The target is a halobacterial output domain-containing protein from Natrinema, or possibly one domain of it. The site spans a helical surface, the neighbouring loops and a strand, with hydrophobic side chains lying among charged ones.

Target sequence: MTGNDSSSTTNSRDDDSAGGFYTVHCDWNSTDSPSSAVVRAVADVTGRDVTAIQPLYEAIDPDALDRFLTHGKASARPRMLSFRFEHCDVTVDAEGRIDIKRLE

The binder is a nanobody, numbered sequentially along its chain rather than by an antibody scheme.

Starting sequence: QVQLVESGGGSVQAGGSLRLSCAASGRTSDIKFWAWFRQAPGKERENVAVISRRSNAHYYAESVKGRFTISRDNAKNTVYLQMNSLKPEDTAVYYCAAYTFRSDSGSDDDDYYYWGQGTQVTVSS

Every structure and outcome here is computed, and none rests on a binding measurement.

At the start, the binder's CDR1 and CDR3 loops meet the target's helix around Ala64, Arg67 and Phe68, while CDR2 pairs with the strand at Ser82. Each candidate is made from the baseline, the best design so far, and compared with it. Mutations are always in the binder.

The first candidate, His58Phe + Phe101Leu, has higher predicted affinity and becomes the baseline. In CDR2, Phe58 keeps the backbone pairing and packing with the target's Ser82, though it gives up a further hydrogen bond. In CDR3, Leu101 lies against the target's Asp63, Ala64 and Arg67, as phenylalanine did. The contacts do not explain the gain, and neither mutation can be credited alone.

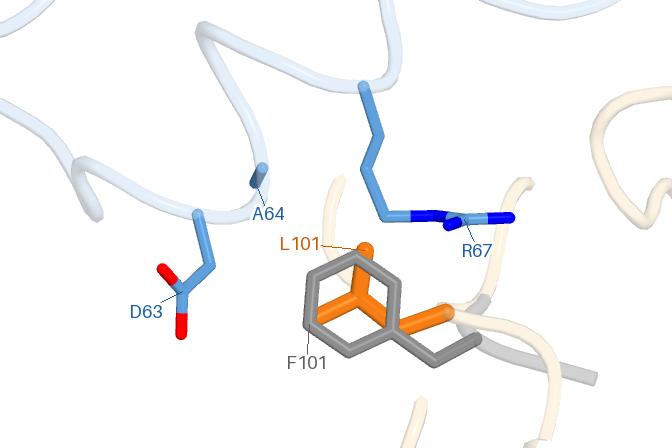
Phe101Leu beside the target's Asp63, Ala64 and Arg67, with the old side chain gray, the new one orange and target residues blue. Here and below, any dashes link polar atoms that lie close in one sampled model; only those that persist from model to model count as bonds in the text.

Tyr99Gln + Asp111Ser is much less likely to bind, by the model. Gln99 still reaches the target's Phe68, but Ser111 loses the aspartate's contact with His71. A polar amide offers Phe68 less nonpolar surface than an aromatic ring does, a plausible cause of the drop.

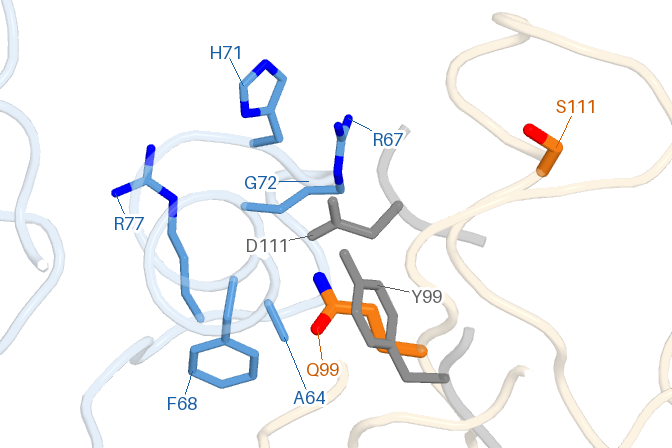
Tyr99Gln + Asp111Ser near the target's Arg67, Phe68 and His71.

With Phe33Met + Asp109Gln, predicted affinity is lower. The binder's Phe33, in CDR1, covers the target's Ile60, Ala64, Phe68 and Leu81, whereas methionine reaches only Ile60 and Phe68. Position 109 is marginal in either form, so poorer coverage of this hydrophobic patch is the likelier explanation.

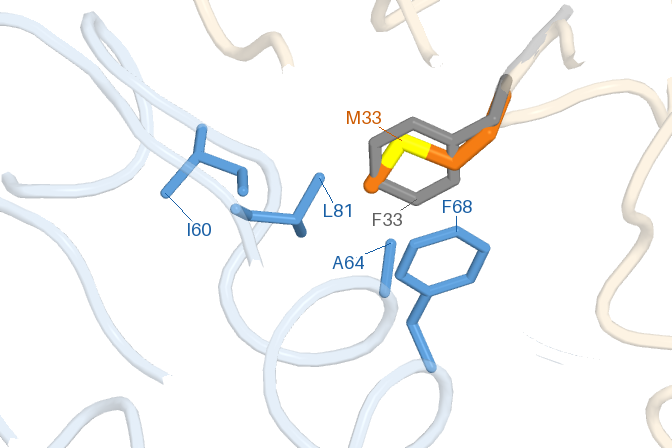
Phe33Met among the target's Ile60, Ala64, Phe68 and Leu81.

Asn56Pro + Phe58Tyr lowers predicted affinity sharply. Proline removes the hydrogen bond from the binder's Asn56 to the backbone of the target's Arg84, and Tyr58 pairs with Ser82 without packing against it. Proline also restricts the backbone, which may distort CDR2 beside the strand.

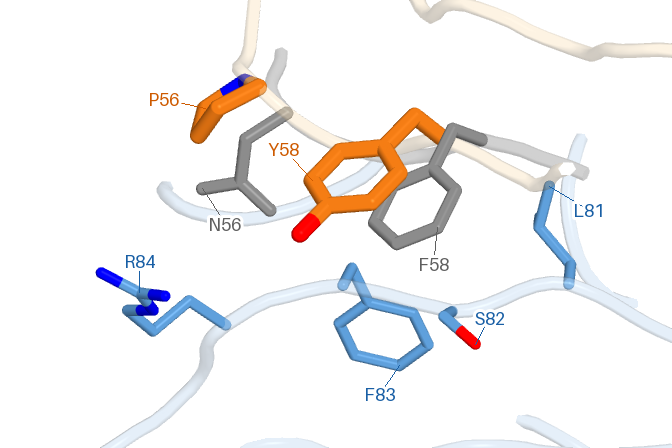
Asn56Pro + Phe58Tyr along the target's Ser82, Phe83 and Arg84.

Ser55Phe + Asp111Pro raises predicted affinity, and both mutations join the baseline. In CDR2, Ser55 made a hydrogen bond to the backbone of the target's Ala59; Phe55 instead rests against Glu58 and Ala59. Pro111 has no lasting target contact, and the binder's Tyr112 takes over at His71. The binder's Asn56 loses its bond to Arg84 and Ala57 leaves Phe83, so neither contact seems essential. Added packing or a stiffer CDR3 could account for the gain.

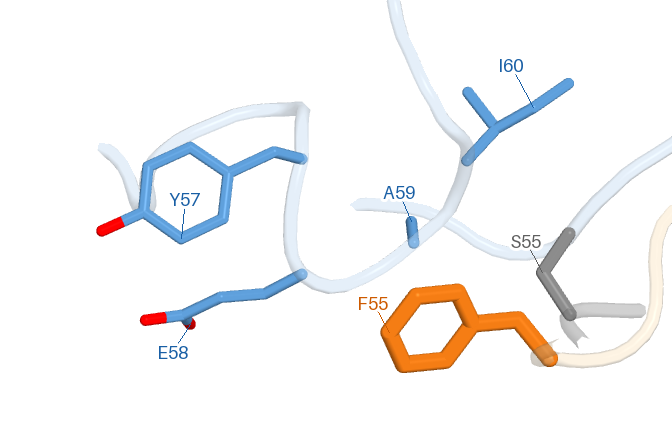
Ser55Phe beside the target's Glu58, Ala59 and Ile60.

For Phe58Tyr + Tyr59Val, the model makes binding far less likely. Tyr58 again loses its packing against the target's Ser82, and the binder's Tyr112 leaves His71. Val59, in CDR2, keeps the tyrosine's partners, Pro78 and Met80, and adds Leu81. Touching more residues need not mean a better fit, and valine may be too small to replace the ring.

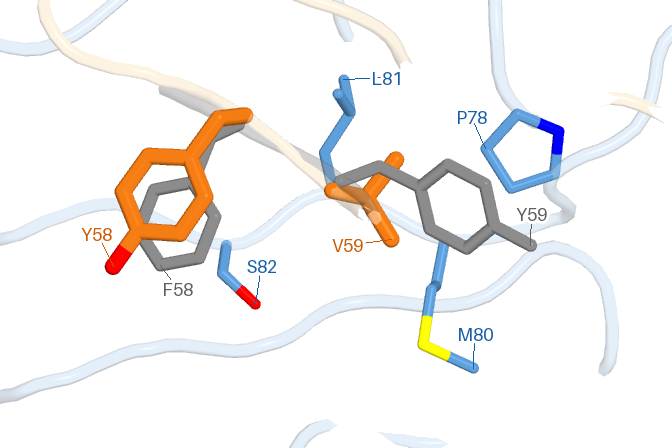
Phe58Tyr + Tyr59Val near the target's Pro78, Met80, Leu81 and Ser82.

Phe58Tyr + Tyr112Asp leaves predicted affinity about the same, so the baseline stays. This time Tyr58 both pairs with and packs against the target's Ser82. In CDR3, Asp112 gives up His71 and replaces a hydrogen bond to Arg67 with a salt bridge. Since Tyr58 is tolerated here, suspicion for the earlier losses shifts toward Pro56 and Val59.

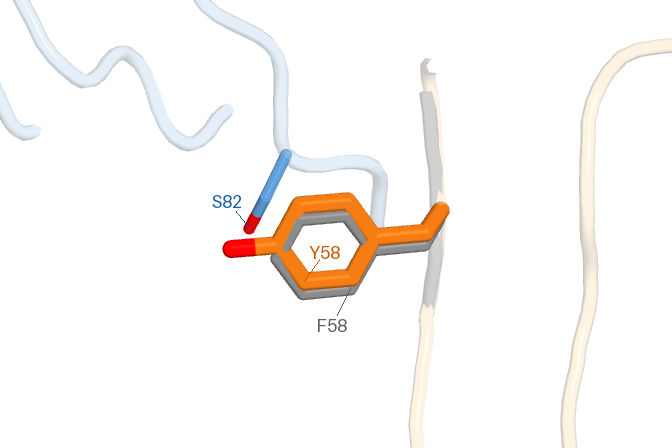
Phe58Tyr beside the target's Ser82.

Predicted affinity is much lower for Tyr99Glu + Tyr112Asn. Glu99 touches the target's Phe68 but loses the packing that Tyr99 now makes with Arg67, while Asn112 holds neither Arg67 nor His71. A carboxylate beside Phe68 probably pays for shedding water without gaining a charged partner.

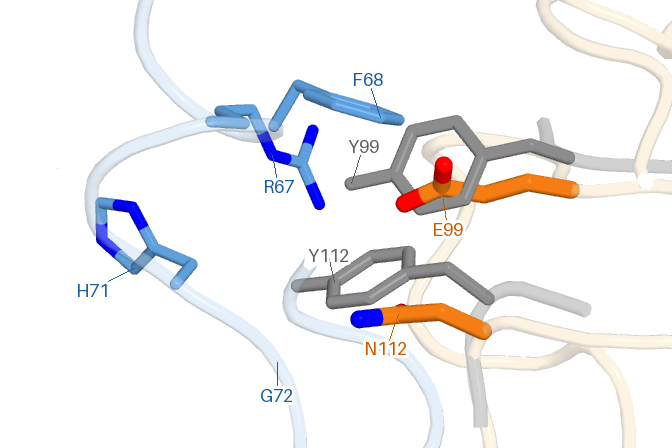
Tyr99Glu + Tyr112Asn near the target's Arg67, Phe68 and His71.

Tyr112Phe + Tyr113His is about as likely to bind as the baseline, by the model. Phe112 moves from the target's Arg67 and His71 to Phe68, and His113 loses what was only a glancing contact. The binder shifts, its Asp109 forming a salt bridge with Lys73 as its Tyr59 leaves Pro78. These exchanges may roughly cancel.

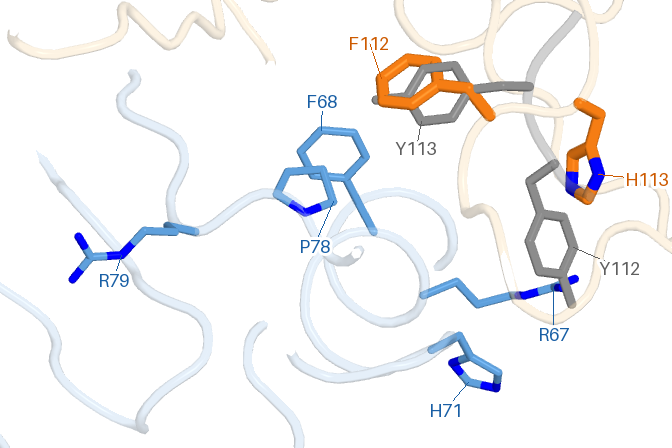
Tyr112Phe + Tyr113His near the target's Arg67, Phe68 and His71.

Ala57Gln + Phe58Lys is far less likely to bind, and the model cannot place it reliably. In the baseline, the binder's Ala57 sits against the target's Ile60 and Phe58 against Ser82. Long polar side chains might crowd this part of CDR2, but no dependable contacts are available to check that.

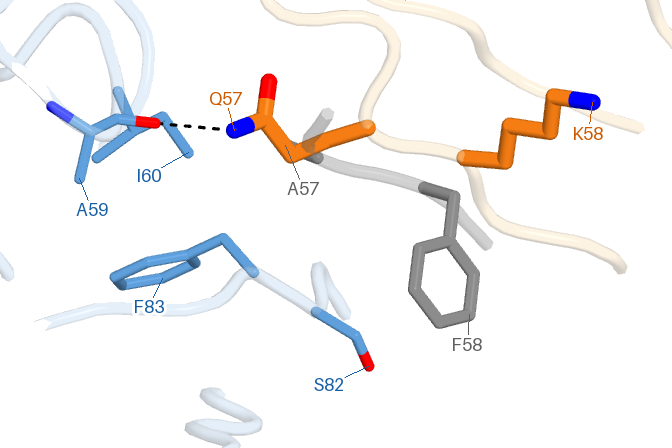
Ala57Gln + Phe58Lys near the target's Ile60, Ser82 and Phe83.

Predicted affinity holds steady with Lys32Tyr + Tyr99Phe. In CDR1, Tyr32 trades the lysine's salt bridge with the target's Asp61 for packing, and still touches Ala64. Phe99 keeps both Arg67 and Phe68, suggesting that the ring matters more than the hydroxyl at this position.

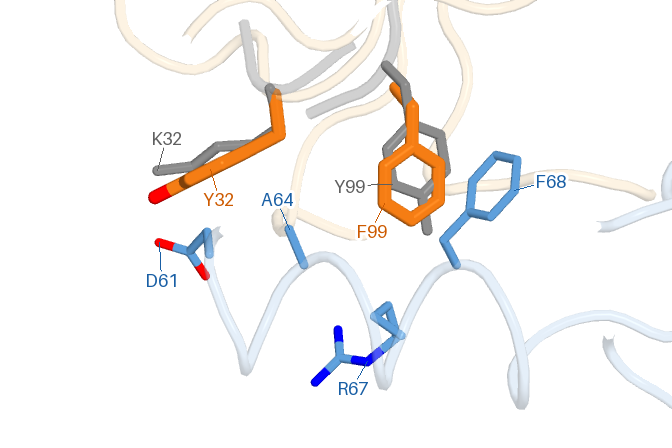
Lys32Tyr + Tyr99Phe near the target's Asp61, Ala64, Arg67 and Phe68.

Val50Ile + Tyr112Ser also makes little difference to predicted affinity. The longer Ile50, in CDR2, reaches the target's Phe68 as well as Leu81, while Ser112 lets go of Arg67 and His71. Either the new packing offsets that loss or position 112 contributes little.

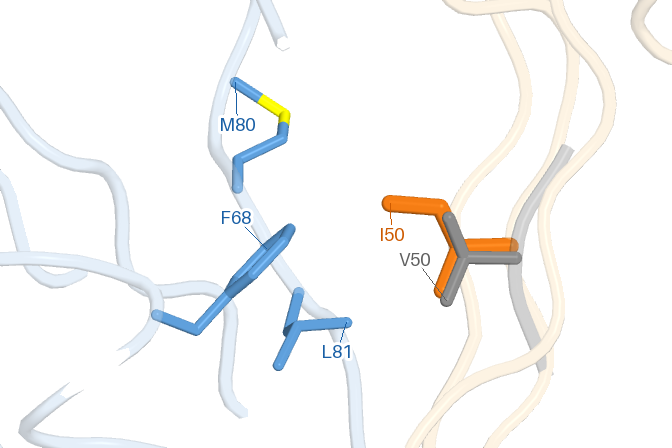
Val50Ile beside the target's Phe68, Met80 and Leu81.

Tyr99Arg + Tyr112Leu brings a large fall in predicted affinity. Arg99 touches the target's Phe68 and forms hydrogen bonds to the backbone of Arg67, Phe68 and His71, while Leu112 makes no stable contact. Because Ser112 is tolerated without such contacts, the likelier problem is again the missing ring at 99, for which new hydrogen bonds appear not to compensate.

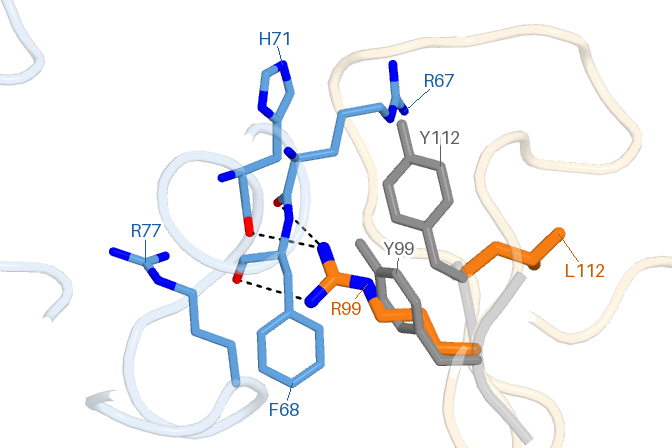
Tyr99Arg + Tyr112Leu near the target's Arg67, Phe68 and His71.

By the model, Tyr59Trp + Tyr112Trp is less likely to bind. Trp59 keeps the target's Pro78 and Met80, and Trp112 exchanges Arg67 and His71 for Phe68. Phe112 made that exchange without a net cost, so the contacts offer no clear explanation, though the bulkier rings may fit less well.

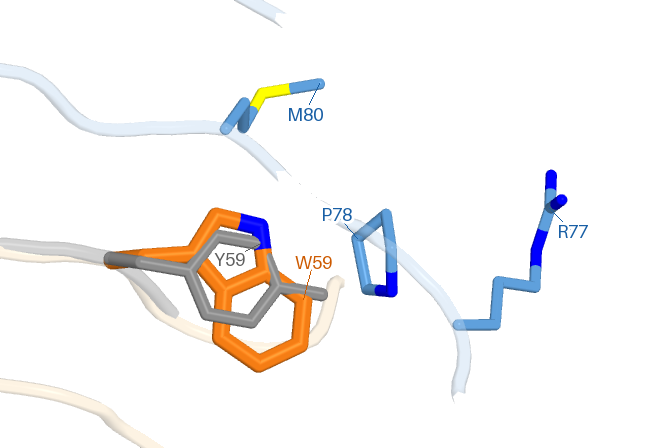
Tyr59Trp beside the target's Pro78 and Met80.

With Phe55His + Leu101Phe, predicted affinity is essentially unchanged. His55 packs against the target's Ala59 and Ile60 and forms a hydrogen bond to the backbone of Tyr57. Phe101 covers the same helical patch as leucine but lacks the backbone hydrogen bond that Leu101 now makes to Arg67. The binder's Lys32 also loses its salt bridge, another hint that this charge pair is dispensable.

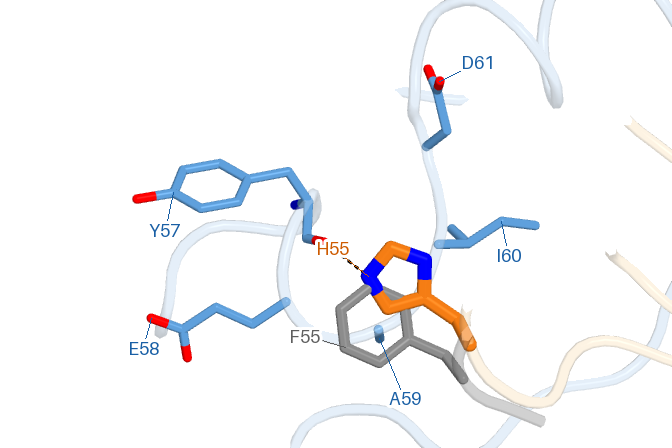
Phe55His beside the target's Tyr57, Ala59 and Ile60.

Phe55Ile + Leu101Ser has much lower predicted affinity, with no trustworthy placement on the target. Serine is probably too small and polar to replace leucine against the target's Asp63, Ala64 and Arg67. Isoleucine, branched near the backbone, could also fit poorly beside Ala59.

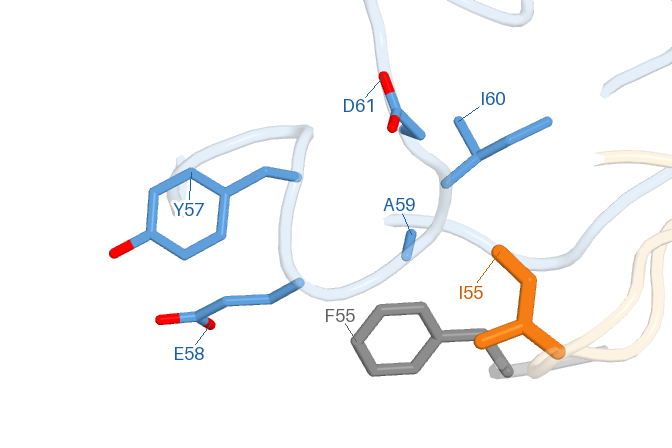
Phe55Ile near the target's Glu58, Ala59 and Ile60.

The model rates Phe55Met + Leu101Met about as likely to bind as the baseline. Met55 keeps the target's Ala59 but not Glu58, and Met101 reproduces all of leucine's contacts. A long, flexible nonpolar chain seems adequate at both positions.

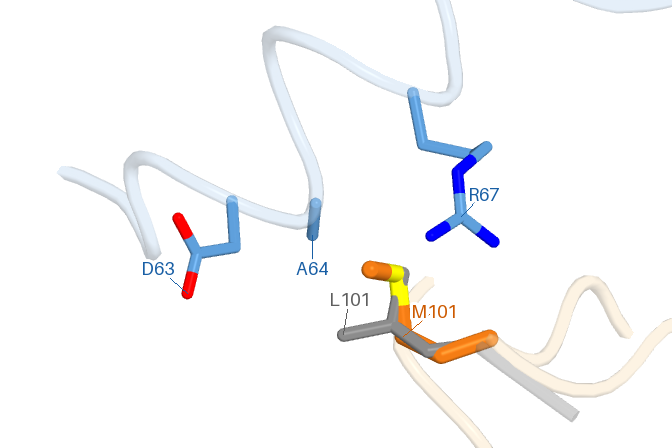
Leu101Met against the target's Asp63, Ala64 and Arg67.

Tyr59Asn + Leu101Val is much less likely to bind, by the model. Asn59 keeps the target's Met80 but loses Pro78, while Val101 leaves Asp63 and Ala64 and only grazes Arg67. Both side chains are shorter than those they replace, and valine's retreat suggests that position 101 needs reach as well as hydrophobicity.

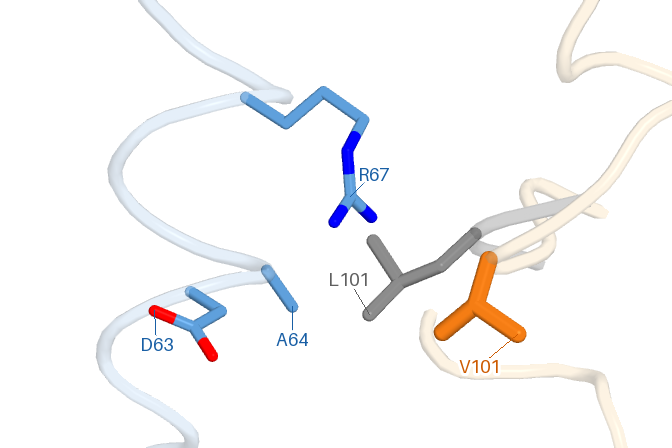
Leu101Val near the target's Asp63, Ala64 and Arg67.

The best design overall carries Ser55Phe + His58Phe + Phe101Leu + Asp111Pro. Its predicted affinity is much higher than that of the starting nanobody, and its interface is modelled with confidence.

Final sequence: QVQLVESGGGSVQAGGSLRLSCAASGRTSDIKFWAWFRQAPGKERENVAVISRRFNAFYYAESVKGRFTISRDNAKNTVYLQMNSLKPEDTAVYYCAAYTLRSDSGSDDDPYYYWGQGTQVTVSS

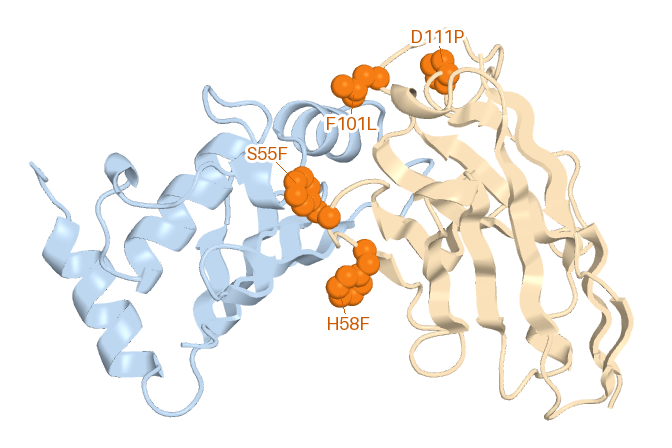
The final complex, with the target pale blue, the binder pale orange and side chains that differ from the start as orange spheres.

The predictions favor a binder that covers the target's helix and adjoining hydrophobic patch with large nonpolar side chains. That means phenylalanine at binder position 33 over Ala64, Phe68 and Leu81, tyrosine or phenylalanine at 99 against Arg67 and Phe68, and leucine, methionine or phenylalanine at 101 across Asp63, Ala64 and Arg67. In CDR2, they favor an aromatic residue at 58 whose backbone pairs with the target's Ser82, tyrosine at 59 against Pro78 and Met80, and phenylalanine, histidine or methionine at 55 beside Ala59. Binder positions 32 and 112 appear more forgiving.

Because mutations come in pairs, individual effects remain inferences. With that caution, the predictions argue against replacing the ring at 99 with a polar or charged chain, shortening the side chains at 59 or 101, placing proline at 56, or putting long polar residues at 57 and 58 together.